# Editing a minibinder against MutT

The surface covered by this binder lies on MutT, a NUDIX-family 8-oxo-dGTP pyrophosphatase from Pseudomonadota. Its strands present lysines and arginines, while neighbouring loops and the start of a helix add histidines and nonpolar side chains. The 64-residue binder met it mainly through its second and third helices and the loop between them.

Target sequence: MLPNKACVVLLDDARRLLLFRHPRGDVQLVKGTIEADEAPDHAALRELKEESGITPARVLRDLGCWNAGHRDQVWSFHLCATDLALPEQWSHQTEDDNGHVFAFFWAPLDDLPFDECHPLFRRALSYVLEALDKPAP

Starting binder: QSELERIFEQYYEEMKAAFAEEDADEDGVGLEREGFYDENGEFLESLFLSIFARFLEKERAAAQ

Structure prediction before any mutation:
């Protein structure tokens, strides 16, 4: 299946996952639309920069594609890394017309905030945990 | 039914309308009523409180 969304799985050295609180108040993963003729891994790094300000970064592994069962979306998940020293939390204002401010934080993989996520992101986080348990090829 | 769930029922339509622009975003996820309940039918109080706090801030700003 061909993905139309790229999703970022960024872990720090303590294996905590990067998440953000949307201005609406719910918690999400960094994700966005793969543009025409754009490789999914390129889209993941572009969205990471646009939504969080994190650059440079790199993709370590393709974690697979997932049918979201939502608005015909197929998400491609990318395990990413950066050598930047990042704060425990920060806010980033996107450059879109609304100027959304996303509030970033880190969550341990064994204590993810499922009950603060919309059901779509609860299912996405479950997929991420399963994909991270699989051995690398 | 908890008191928070009763407050949710009172304000759900206003909350959904207040965030309609975010829901129209190409990456948006909607505020469906069902999204505030887990697979066991239990009300997700933490999710509601997080969104409701932002709804109240949004309403207060609009009143100024």
């Amino acid at each position: 299946m061909l993905p139309n969304k790229a999703c970022v799985v960024l872990l720090d050295d303590a294996r905590r996952l990067l998440l953000f609180r949307h201005p609406r108040g719910d918690v999400q993963l960094v994700k966005g639309t793969i543009e025409a003729d754009e490789a999914p891994d390129h889209a993941a790094l572009r969205e990471l920069k646009e939504e969080s300000g994190i650059t440079p970064a790199r993709v370590l592994r393709d974690l697979g594609c997932w049918n979201a069962g939502h608005r015909d979306q197929v998400w491609s998940f990318h395990l990413c890394a950066t050598d930047l020293a990042l704060p425990e939390q920060w806010s980033h204002q996107t450059e879109d017309d609304n100027g959304h401010v996303f509030a970033f934080f880190w969550a341990p993989l064994d204590d993810l905030p499922f009950d603060e996520c919309h059901p779509l992101f609860r299912r996405a986080l479950s997929y991420v945990l399963e994909a991270l348990d699989k051995p690398a090829p | 039914q908890s008191e928070l769930e009763r407050i949710f029922e009172q304000y759900y339509e206003e909350m959904k309308a207040a965030f309609a622009e975010e829901d129209a975003d190409e990456d948006g996820v909607g505020l469906e009523r069902e999204g505030f309940y887990d697979e066991n039918g239990e009300f997700l109080e933490s999710l509601f409180l997080s969104i409701f706090a932002r709804f109240l801030e949004k309403e207060r700003a609009a009143a100024q």

All structures and binding effects described here were computed, and none was measured. Each design was compared with the parent sequence, meaning the best one up to that point. Target residues are marked as MutT's; all others are the binder's.

## G35N+I51Q

Loop residue G35 grazed MutT P119 and R122, while I51, in the third helix, rested against MutT R24 and G25. The design scored far below the parent sequence and yielded no reliable pose. Lost nonpolar packing may have contributed, but neither edit was isolated.

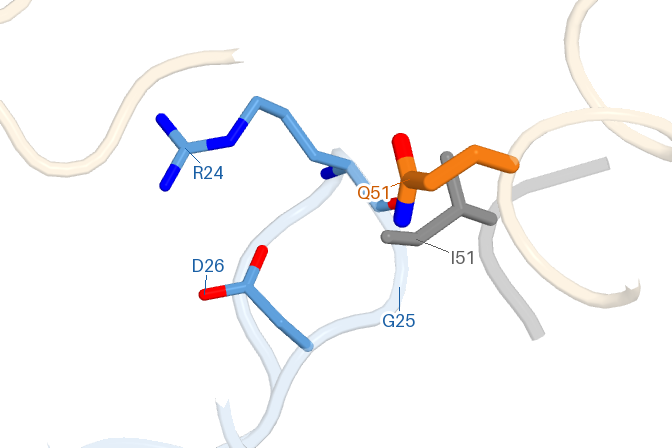
I51Q beside MutT R24, G25 and D26, with the old side chain gray, the new one orange and target residues blue. Each close-up shows one of several predicted models, with close polar atoms joined by dashes; the text goes by what most predictions agree on, which may be fewer bonds.

## Y37D

Y37, in the loop, only brushed MutT R122. Aspartate was predicted to bind much more weakly, and the binder could not be placed with confidence. So slight a contact does not explain the loss.

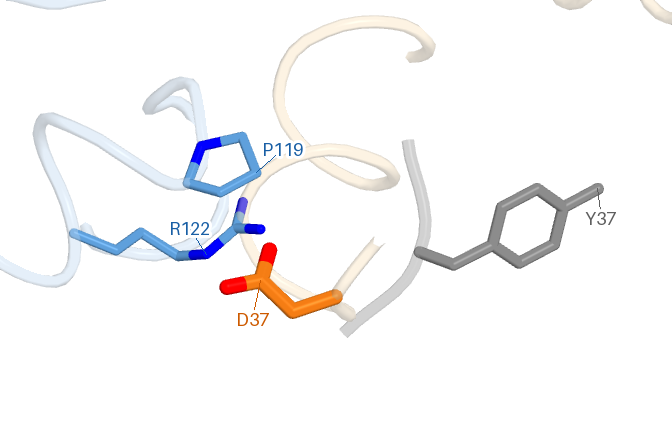
Y37D laid onto the parent sequence's pose, near MutT P119 and R122.

## E34S

Loop residue E34 made no lasting target contact. Serine scored above the parent sequence and was carried forward. It made no lasting contact either, leaving the gain unexplained.

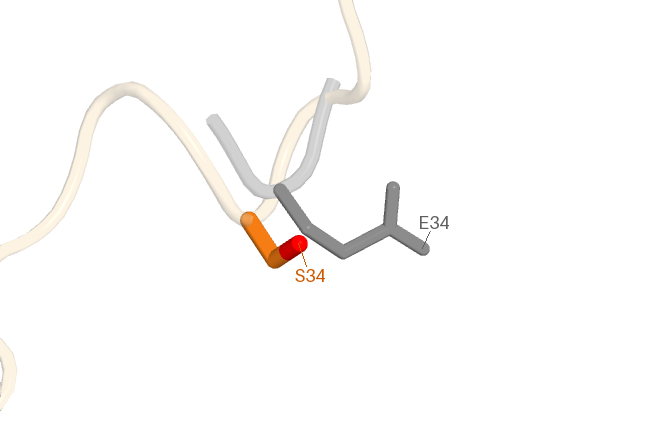
E34S, with no target residue close enough to draw.

## D25P+E26D

In the second helix, D25 had a backbone hydrogen bond with MutT R71, and E26 skimmed MutT K5, T33, R71 and Q73. Together the edits scored far below the parent sequence. P25 lost the bond, while the new aspartate still made only light contacts. Proline may have distorted the helix.

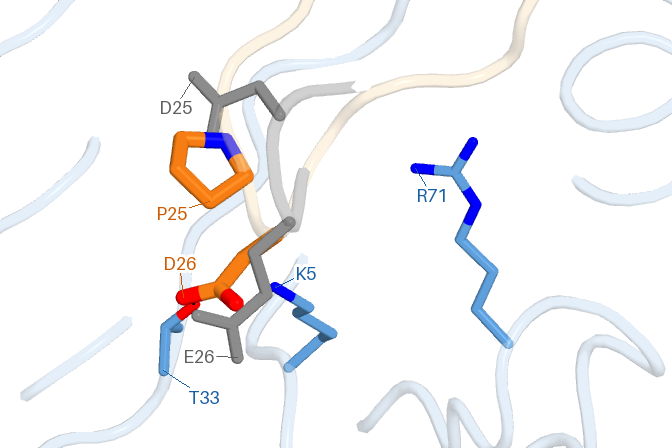
D25P+E26D near MutT K5, T33 and R71.

## V29S

V29, in the loop, lay against MutT H70 and H118 and had a backbone hydrogen bond with MutT R24. Predicted binding was much weaker with serine. Of those contacts only MutT H118 remained, and G28 lost its backbone bond with MutT R71, suggesting a shifted loop.

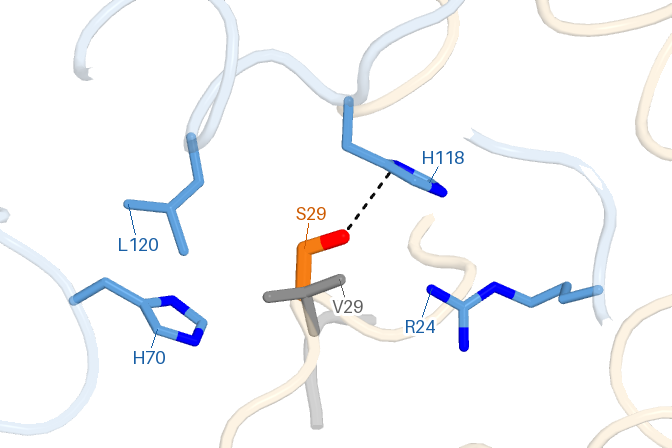
V29S among MutT R24, H70, H118 and L120.

## G35F

G35 now had a backbone hydrogen bond with MutT R122. Phenylalanine scored below the parent sequence. It exchanged that bond for packing against MutT H118 and P119, apparently a poor trade.

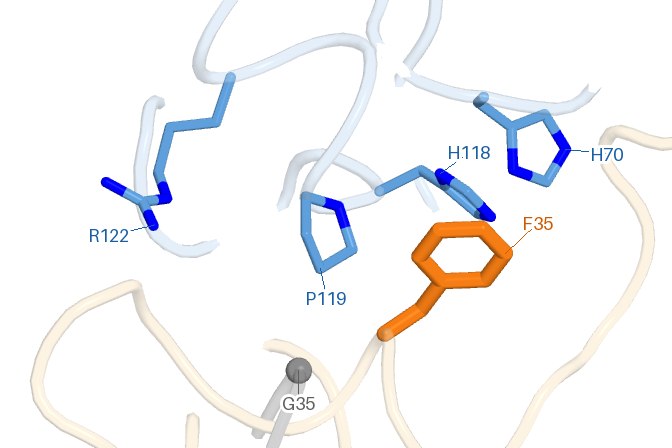
G35F near MutT H70, H118, P119 and R122.

## E14L+V29S

E14, in the first helix, had no stable target contact, whereas V29 engaged MutT R24, H70 and H118. This pair was predicted to bind more weakly. L14 stayed off the interface, and S29 merely grazed MutT H70 and L120, so a loosened loop was again plausible.

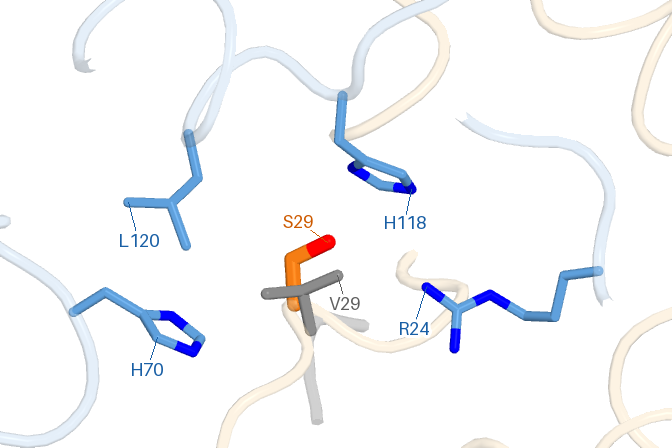
V29S from this pair, near MutT R24, H70, H118 and L120.

## V29S+G35S

These edits replaced both V29, with its contacts to MutT R24, H70 and H118, and G35, bonded to MutT R122. The design scored above the parent sequence, and both were kept. S29 made backbone hydrogen bonds with MutT R24 and H118 and leaned on that histidine, while S35 settled against MutT P119. D27 lost a salt bridge with MutT K5. Since V29S alone had scored poorly, S35 probably helped the loop adopt a shape that suited S29, although G35S was never tried alone.

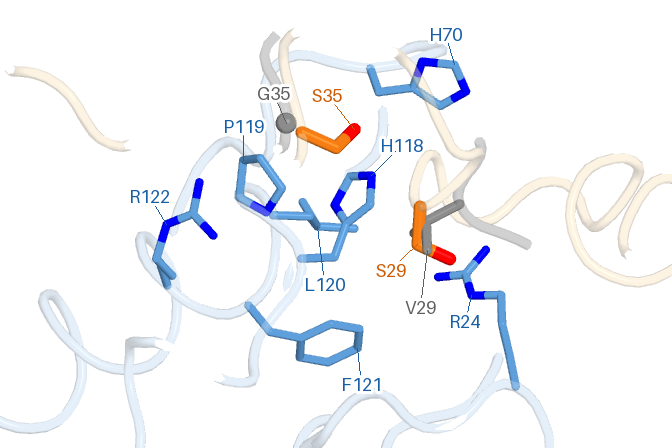
V29S+G35S with MutT R24, H118, P119 and R122.

## L47F

L47, in the third helix, nestled against MutT D26, E116 and C117, with a backbone-to-backbone hydrogen bond to MutT D115. Phenylalanine scored about level with the parent sequence, so leucine stayed. F47 kept those contacts and reached MutT H118, but S50 lost its hydrogen bond to MutT R21, perhaps cancelling the benefit.

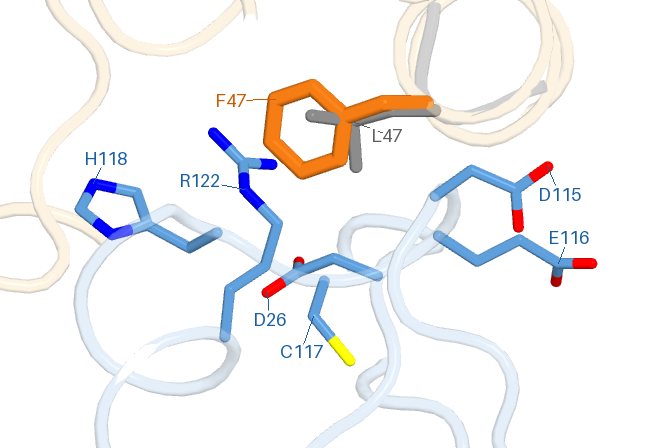
L47F beside MutT D26 and D115 through H118.

## S29Q+L47Y

S29 bridged MutT R24 and H118, and L47 lay against MutT D26, E116 and C117. Replacing both gave a design predicted to bind far more weakly. Q29 touched MutT F121 instead, and Y47 traded MutT E116 for H118. G30, Y37 and S50 also lost hydrogen bonds, suggesting that the larger side chains displaced their neighbours.

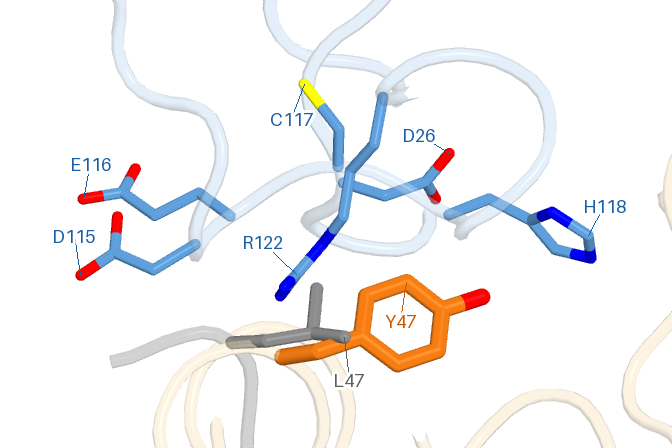
L47Y beside MutT D26, E116, C117 and H118.

## E22D+E42R

Of these loop residues, E22 leaned on MutT H22, while E42 had no persistent target contact. The design was predicted to bind more tightly and became the parent sequence. Neither new residue held a target contact, so the interface does not explain the gain, and neither edit can be credited alone.

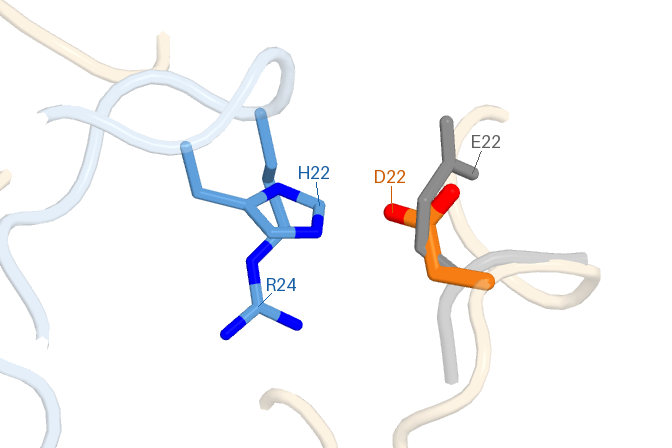
E22D near MutT H22 and R24.

## S50A

S50, in the third helix, hydrogen-bonded to MutT R21. Alanine scored below the parent sequence. It only brushed MutT R21, R24 and G25, and losing the hydroxyl that could accept a bond from arginine was the likely cost.

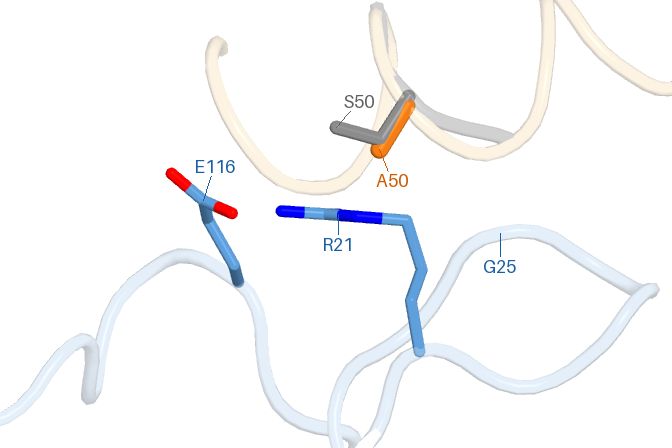
S50A near MutT R21, G25 and E116.

## G30W+S35N

In the loop, G30 had a backbone hydrogen bond with MutT H118, and S35 engaged MutT P119 and R122. The pair fell far below the parent sequence. W30 packed against MutT R24, H118, L120 and F121 and bonded to MutT D26, while N35 bonded to MutT H118. However, the backbone bonds at positions 29, 30 and 35 disappeared. The added side-chain contacts apparently could not replace them.

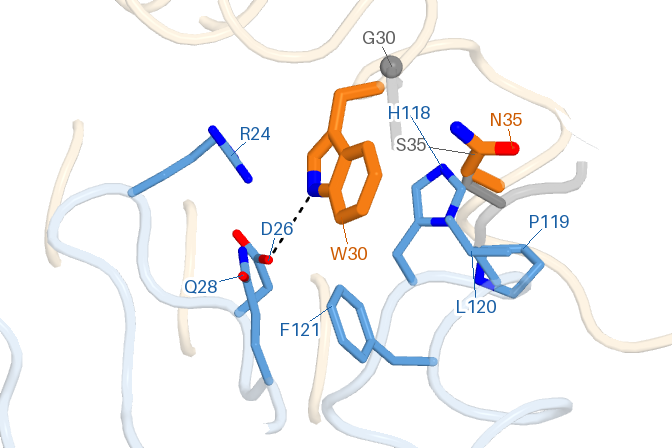
G30W+S35N among MutT R24, D26 and H118 through F121.

## E26D

By now E26 had a salt bridge with MutT K5, a hydrogen bond with MutT T33 and a backbone bond with MutT Q73. Aspartate left predicted binding essentially unchanged and was not adopted. It lost only the bond to MutT T33, suggesting that charge mattered more than reach. This also pointed to proline in D25P+E26D, though the parent sequence had since changed.

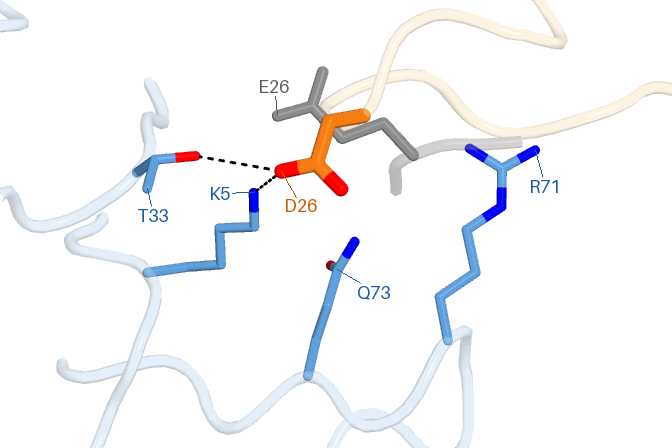
E26D near MutT K5, T33, R71 and Q73.

## S29D+L47F

S29 held its backbone bonds with MutT R24 and H118, and L47 covered MutT D26, E116 and C117. This combination scored below the parent sequence. D29 kept the bonds and gained a salt bridge with MutT R24, but sat near the negatively charged MutT D26. F47 again reached MutT H118. Because L47F had been neutral earlier, repulsion at D29 was the likelier cause.

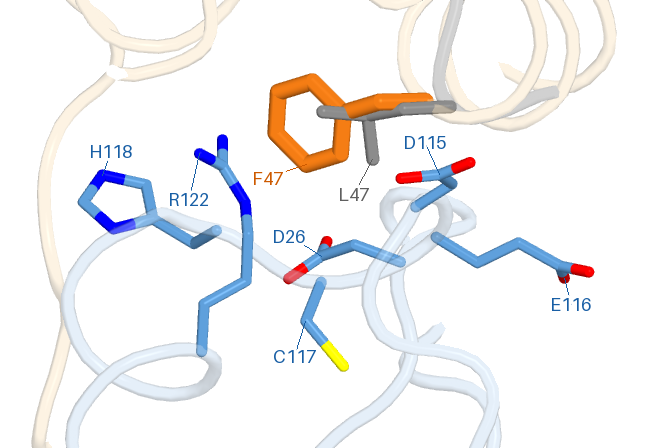
L47F from this pair, beside MutT D26, E116, C117 and H118.

## D27T+S35F

D27, in the second helix, formed a salt bridge with MutT K31, while S35 contacted MutT P119 and R122. Much weaker binding was predicted for the pair. T27 moved to MutT H70, Q73 and F121, and F35 lay against MutT D26, H118 and P119. The salt bridge vanished along with backbone bonds at positions 29, 30 and 35, so lost charge and added bulk may both have contributed.

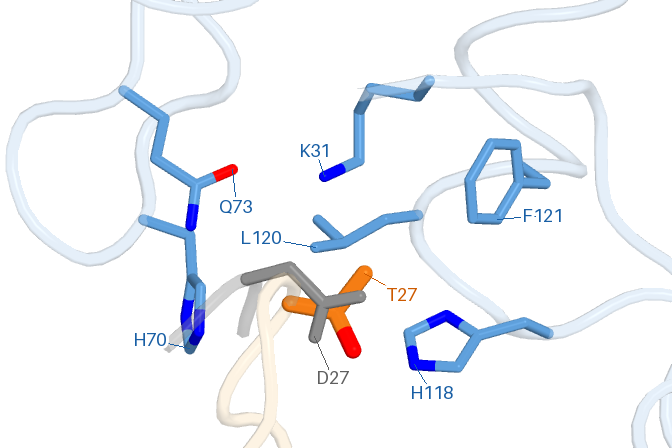
D27T near MutT K31, H70, Q73 and F121.

## S46A+L47Y

In the third helix, S46 lightly touched MutT D115 and E116, beside L47 on MutT D26, E116 and C117. The design scored below the parent sequence. A46 packed against MutT D115 and Y47 added MutT H118, but Y37 lost its backbone bond with MutT R122. Tyrosine's hydroxyl may suit this site poorly, although L47Y was never tested alone.

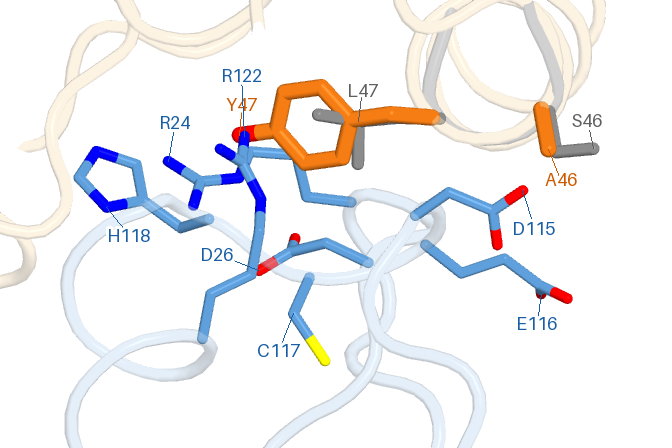
S46A+L47Y near MutT D26, D115, H118 and R122.

## The final design: E22D+V29S+E34S+G35S+E42R

The best design overall was the one reached with E22D+E42R. It scored far above the start, and its interface was modelled with confidence.

Final binder: QSELERIFEQYYEEMKAAFAEDDADEDGSGLERSSFYDENGRFLESLFLSIFARFLEKERAAAQ

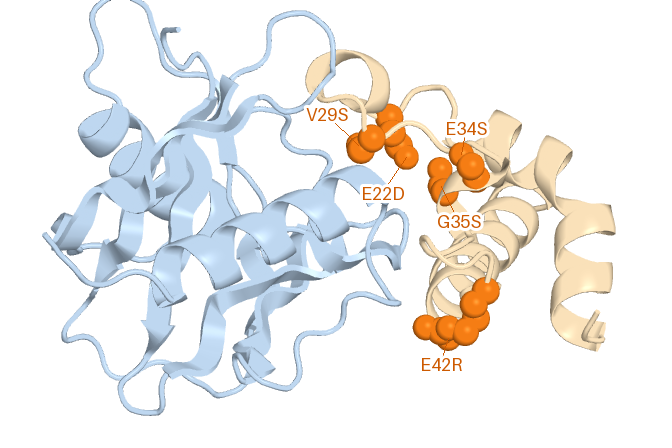
The final complex, with MutT pale blue, the binder pale orange and side chains that differ from the start as orange spheres.

## What MutT wants from a binder

The predictions favored acidic residues at positions 26 and 27, facing MutT K5 and K31, followed by a loop with small residues at its closest approaches. S29, G30 and S35 supported backbone hydrogen bonds with MutT R24, H118 and R122, but serine at 29 was favored only alongside serine at 35. Tyrosine was strongly preferred to aspartate at 37.

In the third helix, they favored leucine or phenylalanine at 47, against MutT D26, E116 and C117, and a hydroxyl at 50 for MutT R21. F19, L31, I51 and R54 packed around MutT R24, though none was edited alone.

Designs scored lower when they carried bulk at 29, 30 or 35, an acid at 29, proline at 25 or tyrosine at 47, with much of that evidence coming from paired edits. Extra contacts generally did not improve predicted binding when they displaced the loop's backbone hydrogen bonds.